Side-chain swaps in a nanobody against a Zn-ribbon OB-fold protein

The target is a Zn-ribbon domain-containing OB-fold protein from Pseudomonadota.

Target sequence: MQHATLPHPVPTPLSQPFWDGCRRRQITLQRCDDCGRFRFYPCEACPYCRSRDCTWTEIDARGTVYSWIIVRRSVDAVWQARAPYIAGIIELDIQKGLLIPAIVIDCPVDSVRAGMPVEVTFEQTDASTVVPRWRPVS

Starting nanobody, numbered sequentially along the chain: QVQLQESGGGLVQAGGSLRLSCAASGNIFIADLMGWYRQAPGKEREFVAGIFVTKTYYADSVKGRFTISRDNAKNTVYLQMNSLKPEDTAVYYCAAYNFFEGKTYWGQGTQVTVSS

Predicted complex (target, then binder):
Amino acid sequence: MQHATLPHPVPTPLSQPFWDGCRRRQITLQRCDDCGRFRFYPCEACPYCRSRDCTWTEIDARGTVYSWIIVRRSVDAVWQARAPYIAGIIELDIQKGLLIPAIVIDCPVDSVRAGMPVEVTFEQTDASTVVPRWRPVS
Amino acid sequence: QVQLQESGGGLVQAGGSLRLSCAASGNIFIADLMGWYRQAPGKEREFVAGIFVTKTYYADSVKGRFTISRDNAKNTVYLQMNSLKPEDTAVYYCAAYNFFEGKTYWGQGTQVTVSS
């Protein structure tokens, strides 16, 4: 029996389809084959009905800001060079309670608010890596 | 920088209960996946429980006996451990995974010993 582990978004066999989707500039999430619910973080069993059967599904990635912080200092030199930046959680429109971690861009750090509509965009960070970013809809 | 400090470990008889706490300091854990791992002597560190915002995750061996919760106002994650068994004896580690940095932060661990 595989043991449950904390999901992580970076290079495990379990999370790879999410990152492959990003390379196609799409948000791709697990959808449970039995209950139909989407989930994030990637995990082997559905947290709603415990099914181990899922289909990775491209979604309409619009949402609203659920919560956020403004990061002014980071121990990572790459992220420190980007400070100040907004690190947040987006609630996706397709399913109430479906939350995804997010970096919000193209937004003054003092103007972000709960419920602010956002849409996904994609940043290529090196030759093989594309990551999502989220920006205000307006 | 995130620092994690566990507390609440100790010696307890089988069938008893303990509550572990993990106080996080430094920059925010709002987007972090928080959790508990444990390591018994001679074994690999194994996942126990995790929480992302309101969603909780449990290893099969603890489901129904352990409850993870979080108090965002106090930046603290809790592990309520009930119906403890000798096989729960381990050092318990708090962990925080930062999605944006791709890094896991670990506490120093707290010993839980369950006597028969």
């Amino acid at each position: 029996m595989q043991h449950a582990t904390l999901p992580h978004p970076v290079p495990t066999p379990l999370s790879q389809p999410f990152w492959d989707g990003c390379r196609r500039r799409q948000i791709t999430l697990q959808r449970c084959d039995d209950c139909g619910r989407f989930r994030f973080y990637p995990c082997e069993a559905c947290p709603y009905c415990r099914s181990r059967d899922c289909t990775w599904t491209e979604i309409d990635a619009r949402g609203t800001v659920y919560s956020w912080i403004i990061v002014r200092r980071s121990v990572d030199a790459v992220w420190q060079a980007r400070a100040p930046y907004i690190a947040g959680i987006i609630e996706l429109d397709i399913q109430k309670g479906l939350l995804i971690p997010a970096i919000v861009i193209d937004c003054p750090v003092d103007s972000v608010r709960a419920g602010m509509p956002v849409e996904v965009t994609f940043e290529q960070t090196d030759a093989s890596t594309v990551v999502p970013r989220w920006r205000p809809v307006s | 920088q995130v620092q994690l400090q566990e507390s609440g470990g100790g010696l307890v008889q089988a069938g008893g209960s303990l509550r572990l706490s993990c106080a996080a300091s430094g920059n925010i854990f709002i987007a972090d996946l928080m959790g508990w791992y444990r390591q018994a002597p001679g074994k690999e560190r194994e996942f126990v429980a995790g929480i992302f915002v309101t969603k909780t995750y449990y290893a099969d061996s603890v489901k129904g006996r352990f409850t993870i919760s979080r108090d965002n106002a106090k930046n603290t994650v809790y592990l309520q451990m009930n119906s403890l068994k000798p096989e729960d004896t381990a050092v318990y580690y708090c962990a925080a995974y930062n999605f944006f940095e791709g890094k896991t932060y670990w506490g120093q661990g707290t010993q839980v010993t369950v006597s028969s």

Every structure and every verdict on binding here came from computation, not measurement.

The first candidate changed leucine 33 to isoleucine in CDR1 and tyrosine 97 to phenylalanine in CDR3, and it ranked worse. Both original side chains had rested against the target's Tyr41, with the nanobody's Leu33 also reaching target Leu6 and its Tyr97 reaching target Pro9. No reliable pose emerged, so neither swap could be singled out. The starting design remained the template.

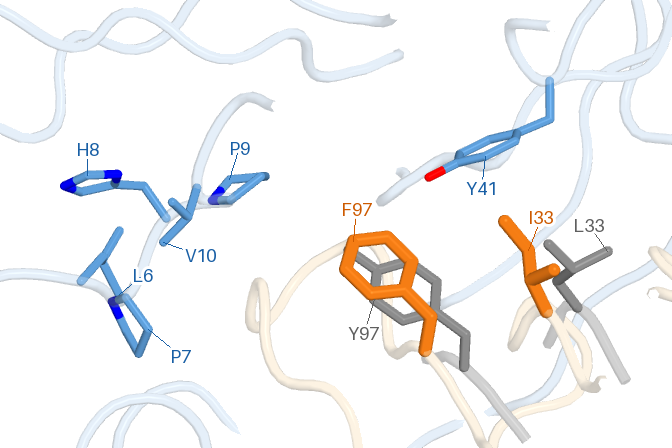
Leucine 33 to isoleucine and tyrosine 97 to phenylalanine near target Leu6, Pro9 and Tyr41, with old side chains gray, new ones orange and target residues blue. Dashes in these pictures mark polar contacts in a single prediction; the text counts only contacts that most of the models share.

Swapping lysine 55 to glutamine in CDR2 and glycine 102 to glutamate in CDR3 was predicted to be advantageous. Glutamine kept the lysine's hydrogen bond to target Tyr48 and also nestled against that ring and target Pro47, a surface that may suit a neutral amide. The glutamate only grazed target Trp19, where glycine had made no steady contact. This candidate became the template, carrying both swaps forward.

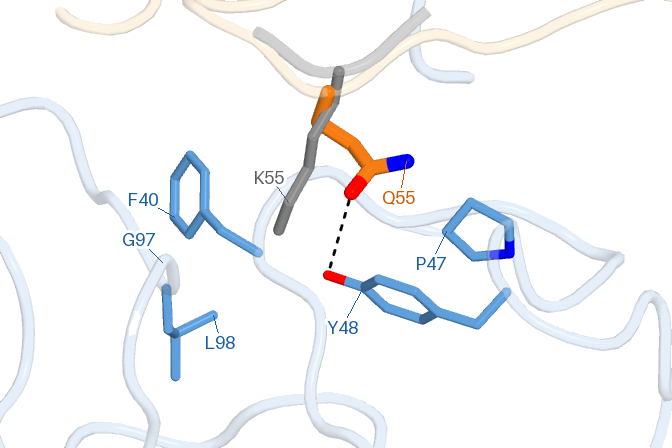
Lysine 55 to glutamine beside target Pro47 and Tyr48.

Glutamine 55 to asparagine, with phenylalanine 99 to tryptophan in CDR3, was predicted to be tolerated, with little change in rank. The shorter amide lost target Pro47 and Tyr48. Tryptophan kept the phenylalanine's contacts with target Phe18, Trp19, Phe40 and Pro101 and added Tyr41. A gain may have offset a loss, or both may have mattered little. The template was unchanged.

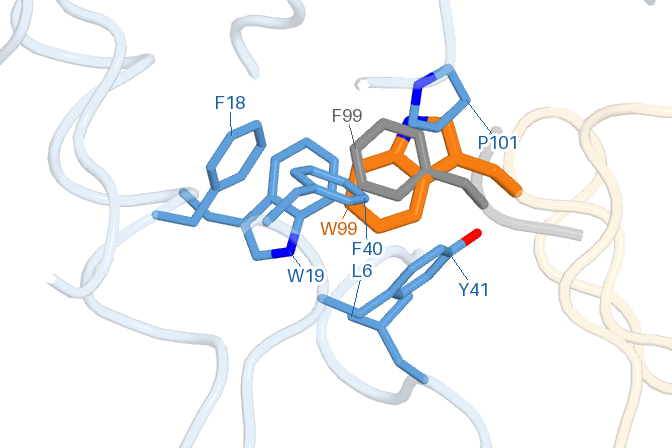
Phenylalanine 99 to tryptophan among target Phe18, Trp19, Phe40, Tyr41 and Pro101.

Threonine 56 to aspartate in CDR2, with phenylalanine 99 to methionine, was computed to be unfavorable. Position 56 merely brushed target Pro47 either way. Methionine stayed among the target's aromatic residues but lost Pro101. A flexible chain may fill this site less well than a flat ring, though the aspartate's charge could also have contributed.

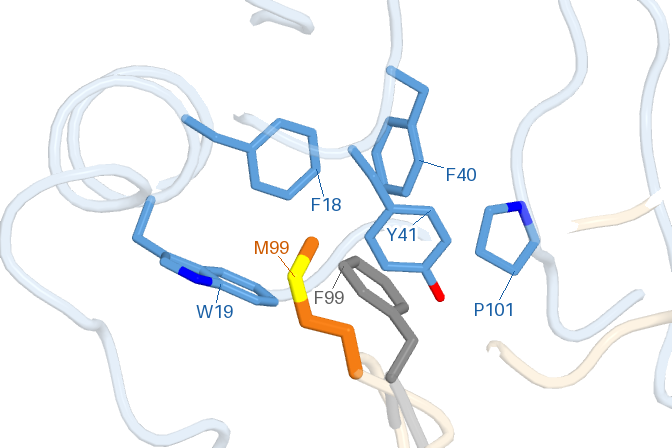
Phenylalanine 99 to methionine near target Phe18, Trp19, Phe40 and Pro101.

The next candidate combined phenylalanine 99 to leucine with phenylalanine 100 to tyrosine, both in CDR3, and was expected to reduce affinity. Leucine retained only target Pro101, giving up Phe18, Trp19 and Phe40. Tyrosine stayed against target Ala102 and Ile103 and hydrogen-bonded to the target backbone at Gly88 and Ala102. Those bonds may have been too little to repay the lost aromatic packing.

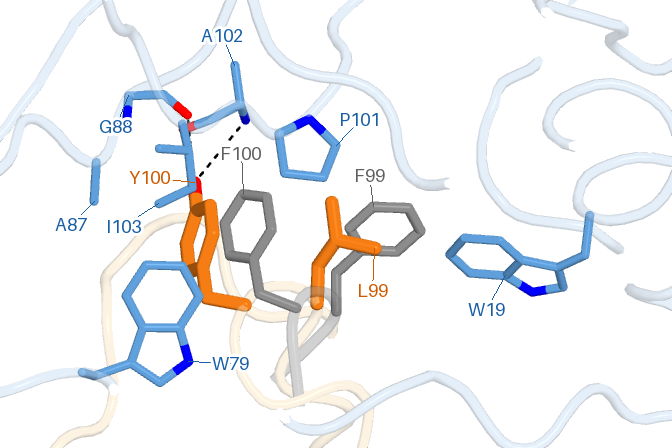
Phenylalanine 99 to leucine and phenylalanine 100 to tyrosine near target Trp19, Gly88, Pro101 and Ala102.

With glutamine 55 to tyrosine and tyrosine 97 to asparagine, the design ranked far worse. The template had used these positions to engage target Pro47 and Tyr48 at one site and Pro9 and Tyr41 at another. The candidate had no dependable pose, leaving open whether added bulk at 55 or the missing ring at 97 was responsible.

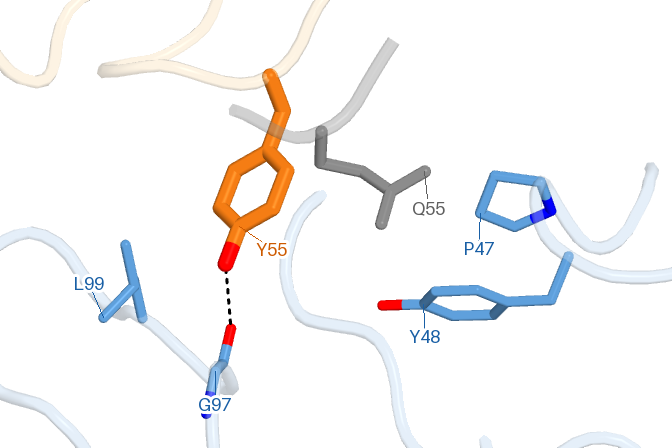
Glutamine 55 to tyrosine near target Pro47 and Tyr48.

Leucine 33 to isoleucine, paired with phenylalanine 52 to tyrosine in CDR2, was predicted to be damaging. Isoleucine, which branches closer to the backbone, kept target Tyr41 but lost Pro9. Tyrosine met target Phe40 and hydrogen-bonded to the backbone of target Leu99, but surrendered the phenylalanine's packing against Tyr41 and Leu99 through Pro101. The nanobody's Gln55 also let go of target Tyr48.

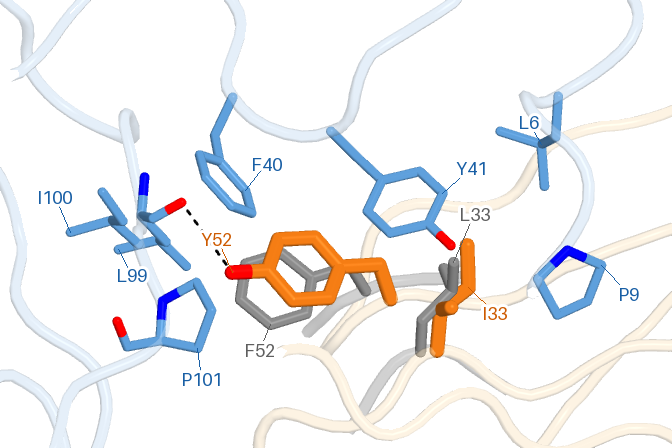
Leucine 33 to isoleucine and phenylalanine 52 to tyrosine near target Pro9, Phe40, Tyr41 and Leu99.

Combining phenylalanine 52 to tyrosine with phenylalanine 100 to tyrosine was computed to be neutral. In a shifted pose, the nanobody's Tyr52 kept most of the old packing and bonded to the backbone of target Leu99. Its Tyr100 gained target Trp19, Pro132 and a bond to the backbone of Pro101. Losses, including the link from nanobody Gln55 to target Tyr48, may have cancelled these gains, and the template stayed.

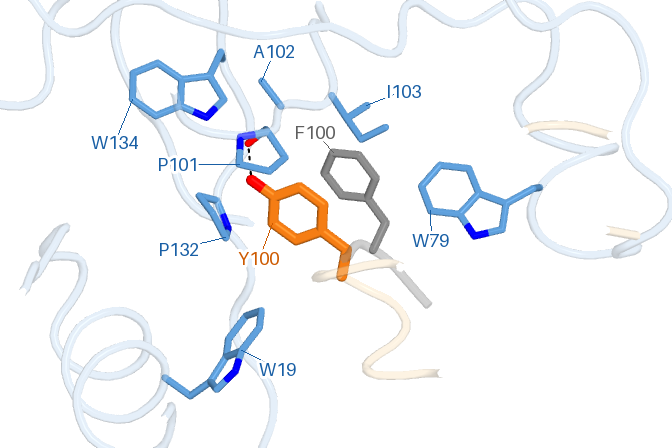
Phenylalanine 100 to tyrosine near target Trp19, Pro101, Ala102 and Pro132.

Leucine 33 to aspartate, with tyrosine 57 to serine in CDR2, was expected to reduce affinity sharply. The leucine had lain against target Pro9 and Tyr41, and the tyrosine against target Cys43 and Pro47. No trustworthy pose was found, but a charge and a small hydroxyl group would plausibly be poor partners for these largely nonpolar surfaces.

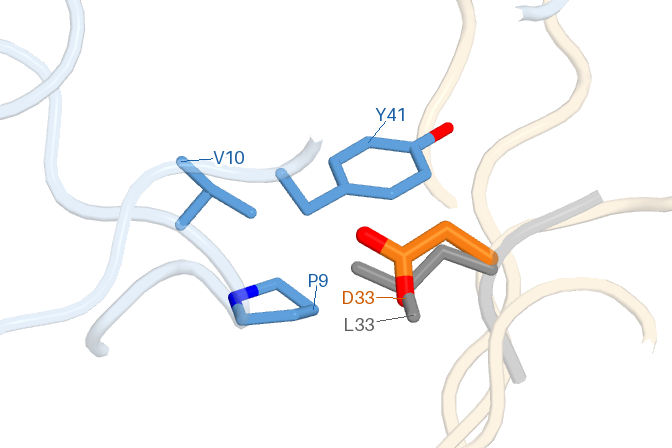
Leucine 33 to aspartate near target Pro9, Val10 and Tyr41, with the variant laid onto the template's pose.

Alanine 31 to glycine in CDR1, together with phenylalanine 100 to tyrosine, ranked better. Alanine had made no steady contact, whereas glycine formed a backbone hydrogen bond to target Tyr41, perhaps helped by its flexibility. Tyrosine traded target Ala102 and Ile103 for Trp19 and Pro132 and bonded to the backbone of Pro101. The pose shifted, bringing the nanobody's Ile30 against target Ala87 and Gly88. Since Tyr100 had appeared in other candidates without a gain, the benefit may depend on the pairing. Both swaps entered the template.

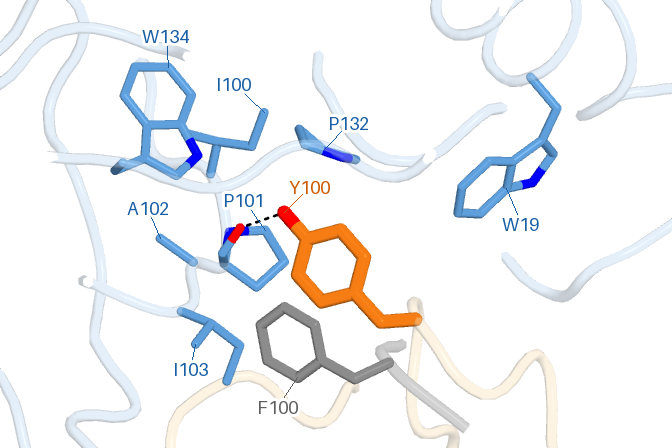
Phenylalanine 100 to tyrosine beside target Trp19, Pro101 and Pro132.

In CDR1, isoleucine 30 to serine plus glycine 31 to methionine was computed to be unfavorable. Isoleucine had covered a patch formed by target Ser67 through Ile69 and Ala87 through Ile89, while little serine only skimmed Ile69. Methionine reached target Ala87 and Gly88 but lacked the glycine's bond to Tyr41. A salt bridge from framework Asp60 to target Arg50 disappeared too.

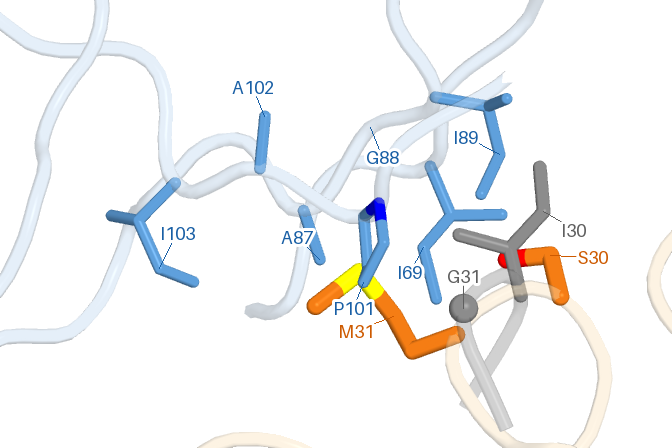
Isoleucine 30 to serine and glycine 31 to methionine near target Ile69, Ala87, Gly88 and Ile89.

Isoleucine 30 to leucine and glutamate 102 to isoleucine together ranked worse. Leucine held only target Ile89 from that patch, suggesting that shape matters alongside hydrophobicity. The glutamate had by now been touching target Pro11 and hydrogen-bonding to Trp19, a bond that isoleucine's side chain cannot make. The replacement met target His3 and Ala4 instead, in a shifted pose that also pulled the nanobody's Val53 off target Tyr66 and Ile89.

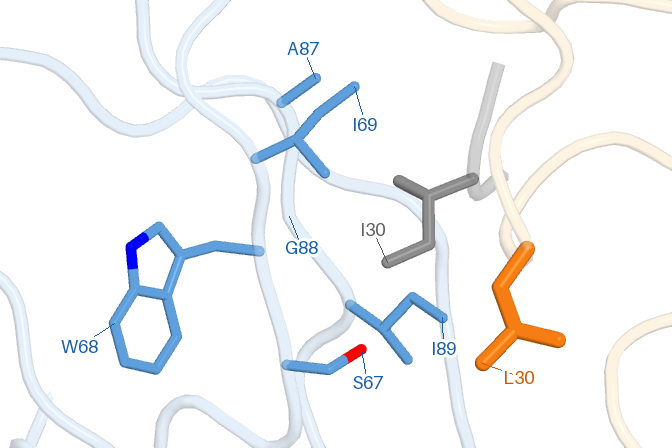
Isoleucine 30 to leucine near target Ser67, Trp68, Ile69 and Ile89.

Aspartate 32 to asparagine in CDR1, with phenylalanine 52 to tyrosine, was expected to enhance affinity. The aspartate had only glanced off target Tyr41, and asparagine made no steady contact. Tyrosine kept target Leu99 through Pro101 and exchanged Tyr41 and Ile89 for Phe40. As the pose shifted, the nanobody's Phe29 took over target Ser67 through Ile69 from its Ile30. These contacts did not clearly explain the gain, although shedding a charge near the interface may have helped. The pair was adopted as the new template.

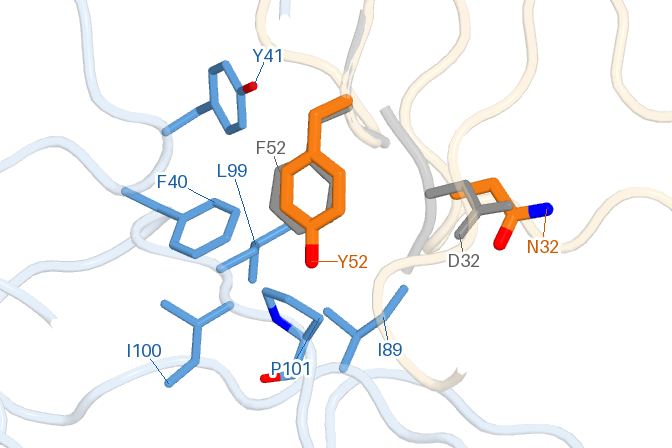
Aspartate 32 to asparagine and phenylalanine 52 to tyrosine near target Phe40, Tyr41, Leu99 and Pro101.

Tyrosine 100 to phenylalanine and glutamate 101 to lysine, both in CDR3, were jointly predicted to be highly damaging. In this template, the tyrosine had sat by target Ala87 and Ile103 and hydrogen-bonded to the backbone of Gly88. Phenylalanine lost that bond and moved toward target Phe18 and Trp19 as the pose changed. Lysine made a salt bridge with target Asp76 but forfeited the glutamate's hydrogen bonds to Ser74 and Tyr85, which probably suit a carboxylate better.

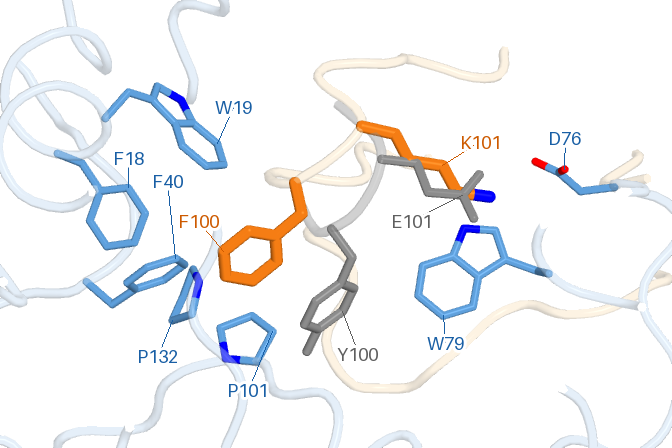
Tyrosine 100 to phenylalanine and glutamate 101 to lysine near target Phe18, Trp19, Asp76 and Trp79, with the old nanobody laid onto the new pose.

Leucine 33 to tyrosine with tyrosine 52 to histidine ranked far worse. The bulkier residue at 33 kept target Tyr41 but touched Pro7 in place of Pro9. Histidine, smaller and more polar, retained only target Phe40 and left the nonpolar stretch from Leu99 to Pro101. The pose shifted, and the nanobody's Phe99 lost target Pro101 as well.

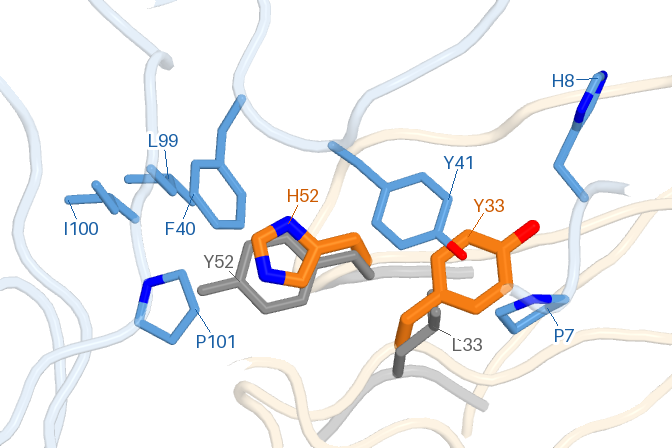
Leucine 33 to tyrosine and tyrosine 52 to histidine near target Pro7, Phe40, Tyr41 and Leu99.

Leucine 33 to methionine, alongside threonine 54 to isoleucine in CDR2, was computed to be unfavorable. Methionine preserved the contacts with target Pro9 and Tyr41 and added a backbone hydrogen bond to the latter. Isoleucine just reached target Tyr66, where threonine had no steady partner. These local contacts did not explain the decline, but the pose also moved, drawing the nanobody's Phe29 off target Ser67 through Ile69.

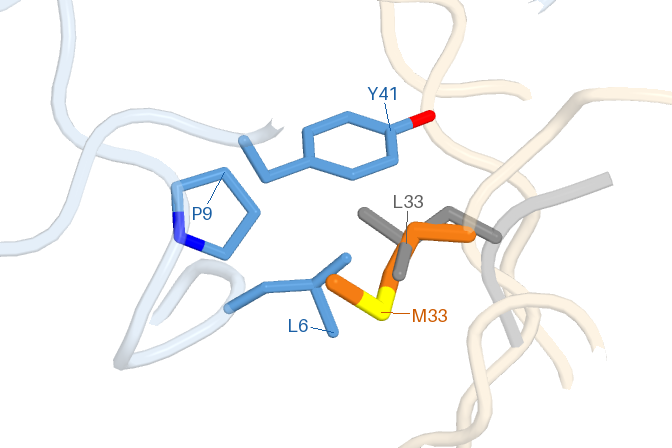
Leucine 33 to methionine near target Leu6, Pro9 and Tyr41.

The best design overall was the template carrying Gly31, Asn32, Tyr52, Gln55, Tyr100 and Glu102. It ranked far better than the start, with a moderately confident predicted interface.

Final nanobody: QVQLQESGGGLVQAGGSLRLSCAASGNIFIGNLMGWYRQAPGKEREFVAGIYVTQTYYADSVKGRFTISRDNAKNTVYLQMNSLKPEDTAVYYCAAYNFYEEKTYWGQGTQVTVSS

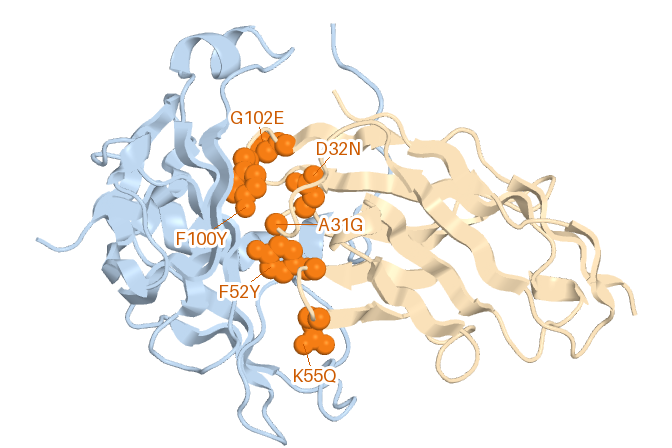
The whole final complex, with the target pale blue, the nanobody pale orange and side chains that differ from the start as orange spheres.

Because swaps always came in pairs, preferences at single positions remain inferences. The predictions favor a largely aromatic, hydrophobic nanobody surface. They favor phenylalanine or tryptophan at 99 against target Phe40, Tyr41 and Pro101, and tyrosine or phenylalanine at 52 over target Leu99 through Pro101. They also support keeping the nanobody's Leu33, Tyr57 and Tyr97 around target His8, Pro9, Tyr41 and Pro47, and its Phe29 and Ile30 around target Trp68, Ile69 and Ile89.

Among polar contacts, the predictions favor the nanobody's Tyr100 toward the target backbone, Glu101 toward target Ser74 and Tyr85, and Gln55 toward target Tyr48, though that last bond appeared dispensable. Glycine at 31 and asparagine at 32 were favored in combination with the new tyrosines. The changes to avoid, on these predictions, are replacing Leu33, Ile30 or Tyr97, removing the ring at 99, putting histidine at 52, and reversing the charge at 101.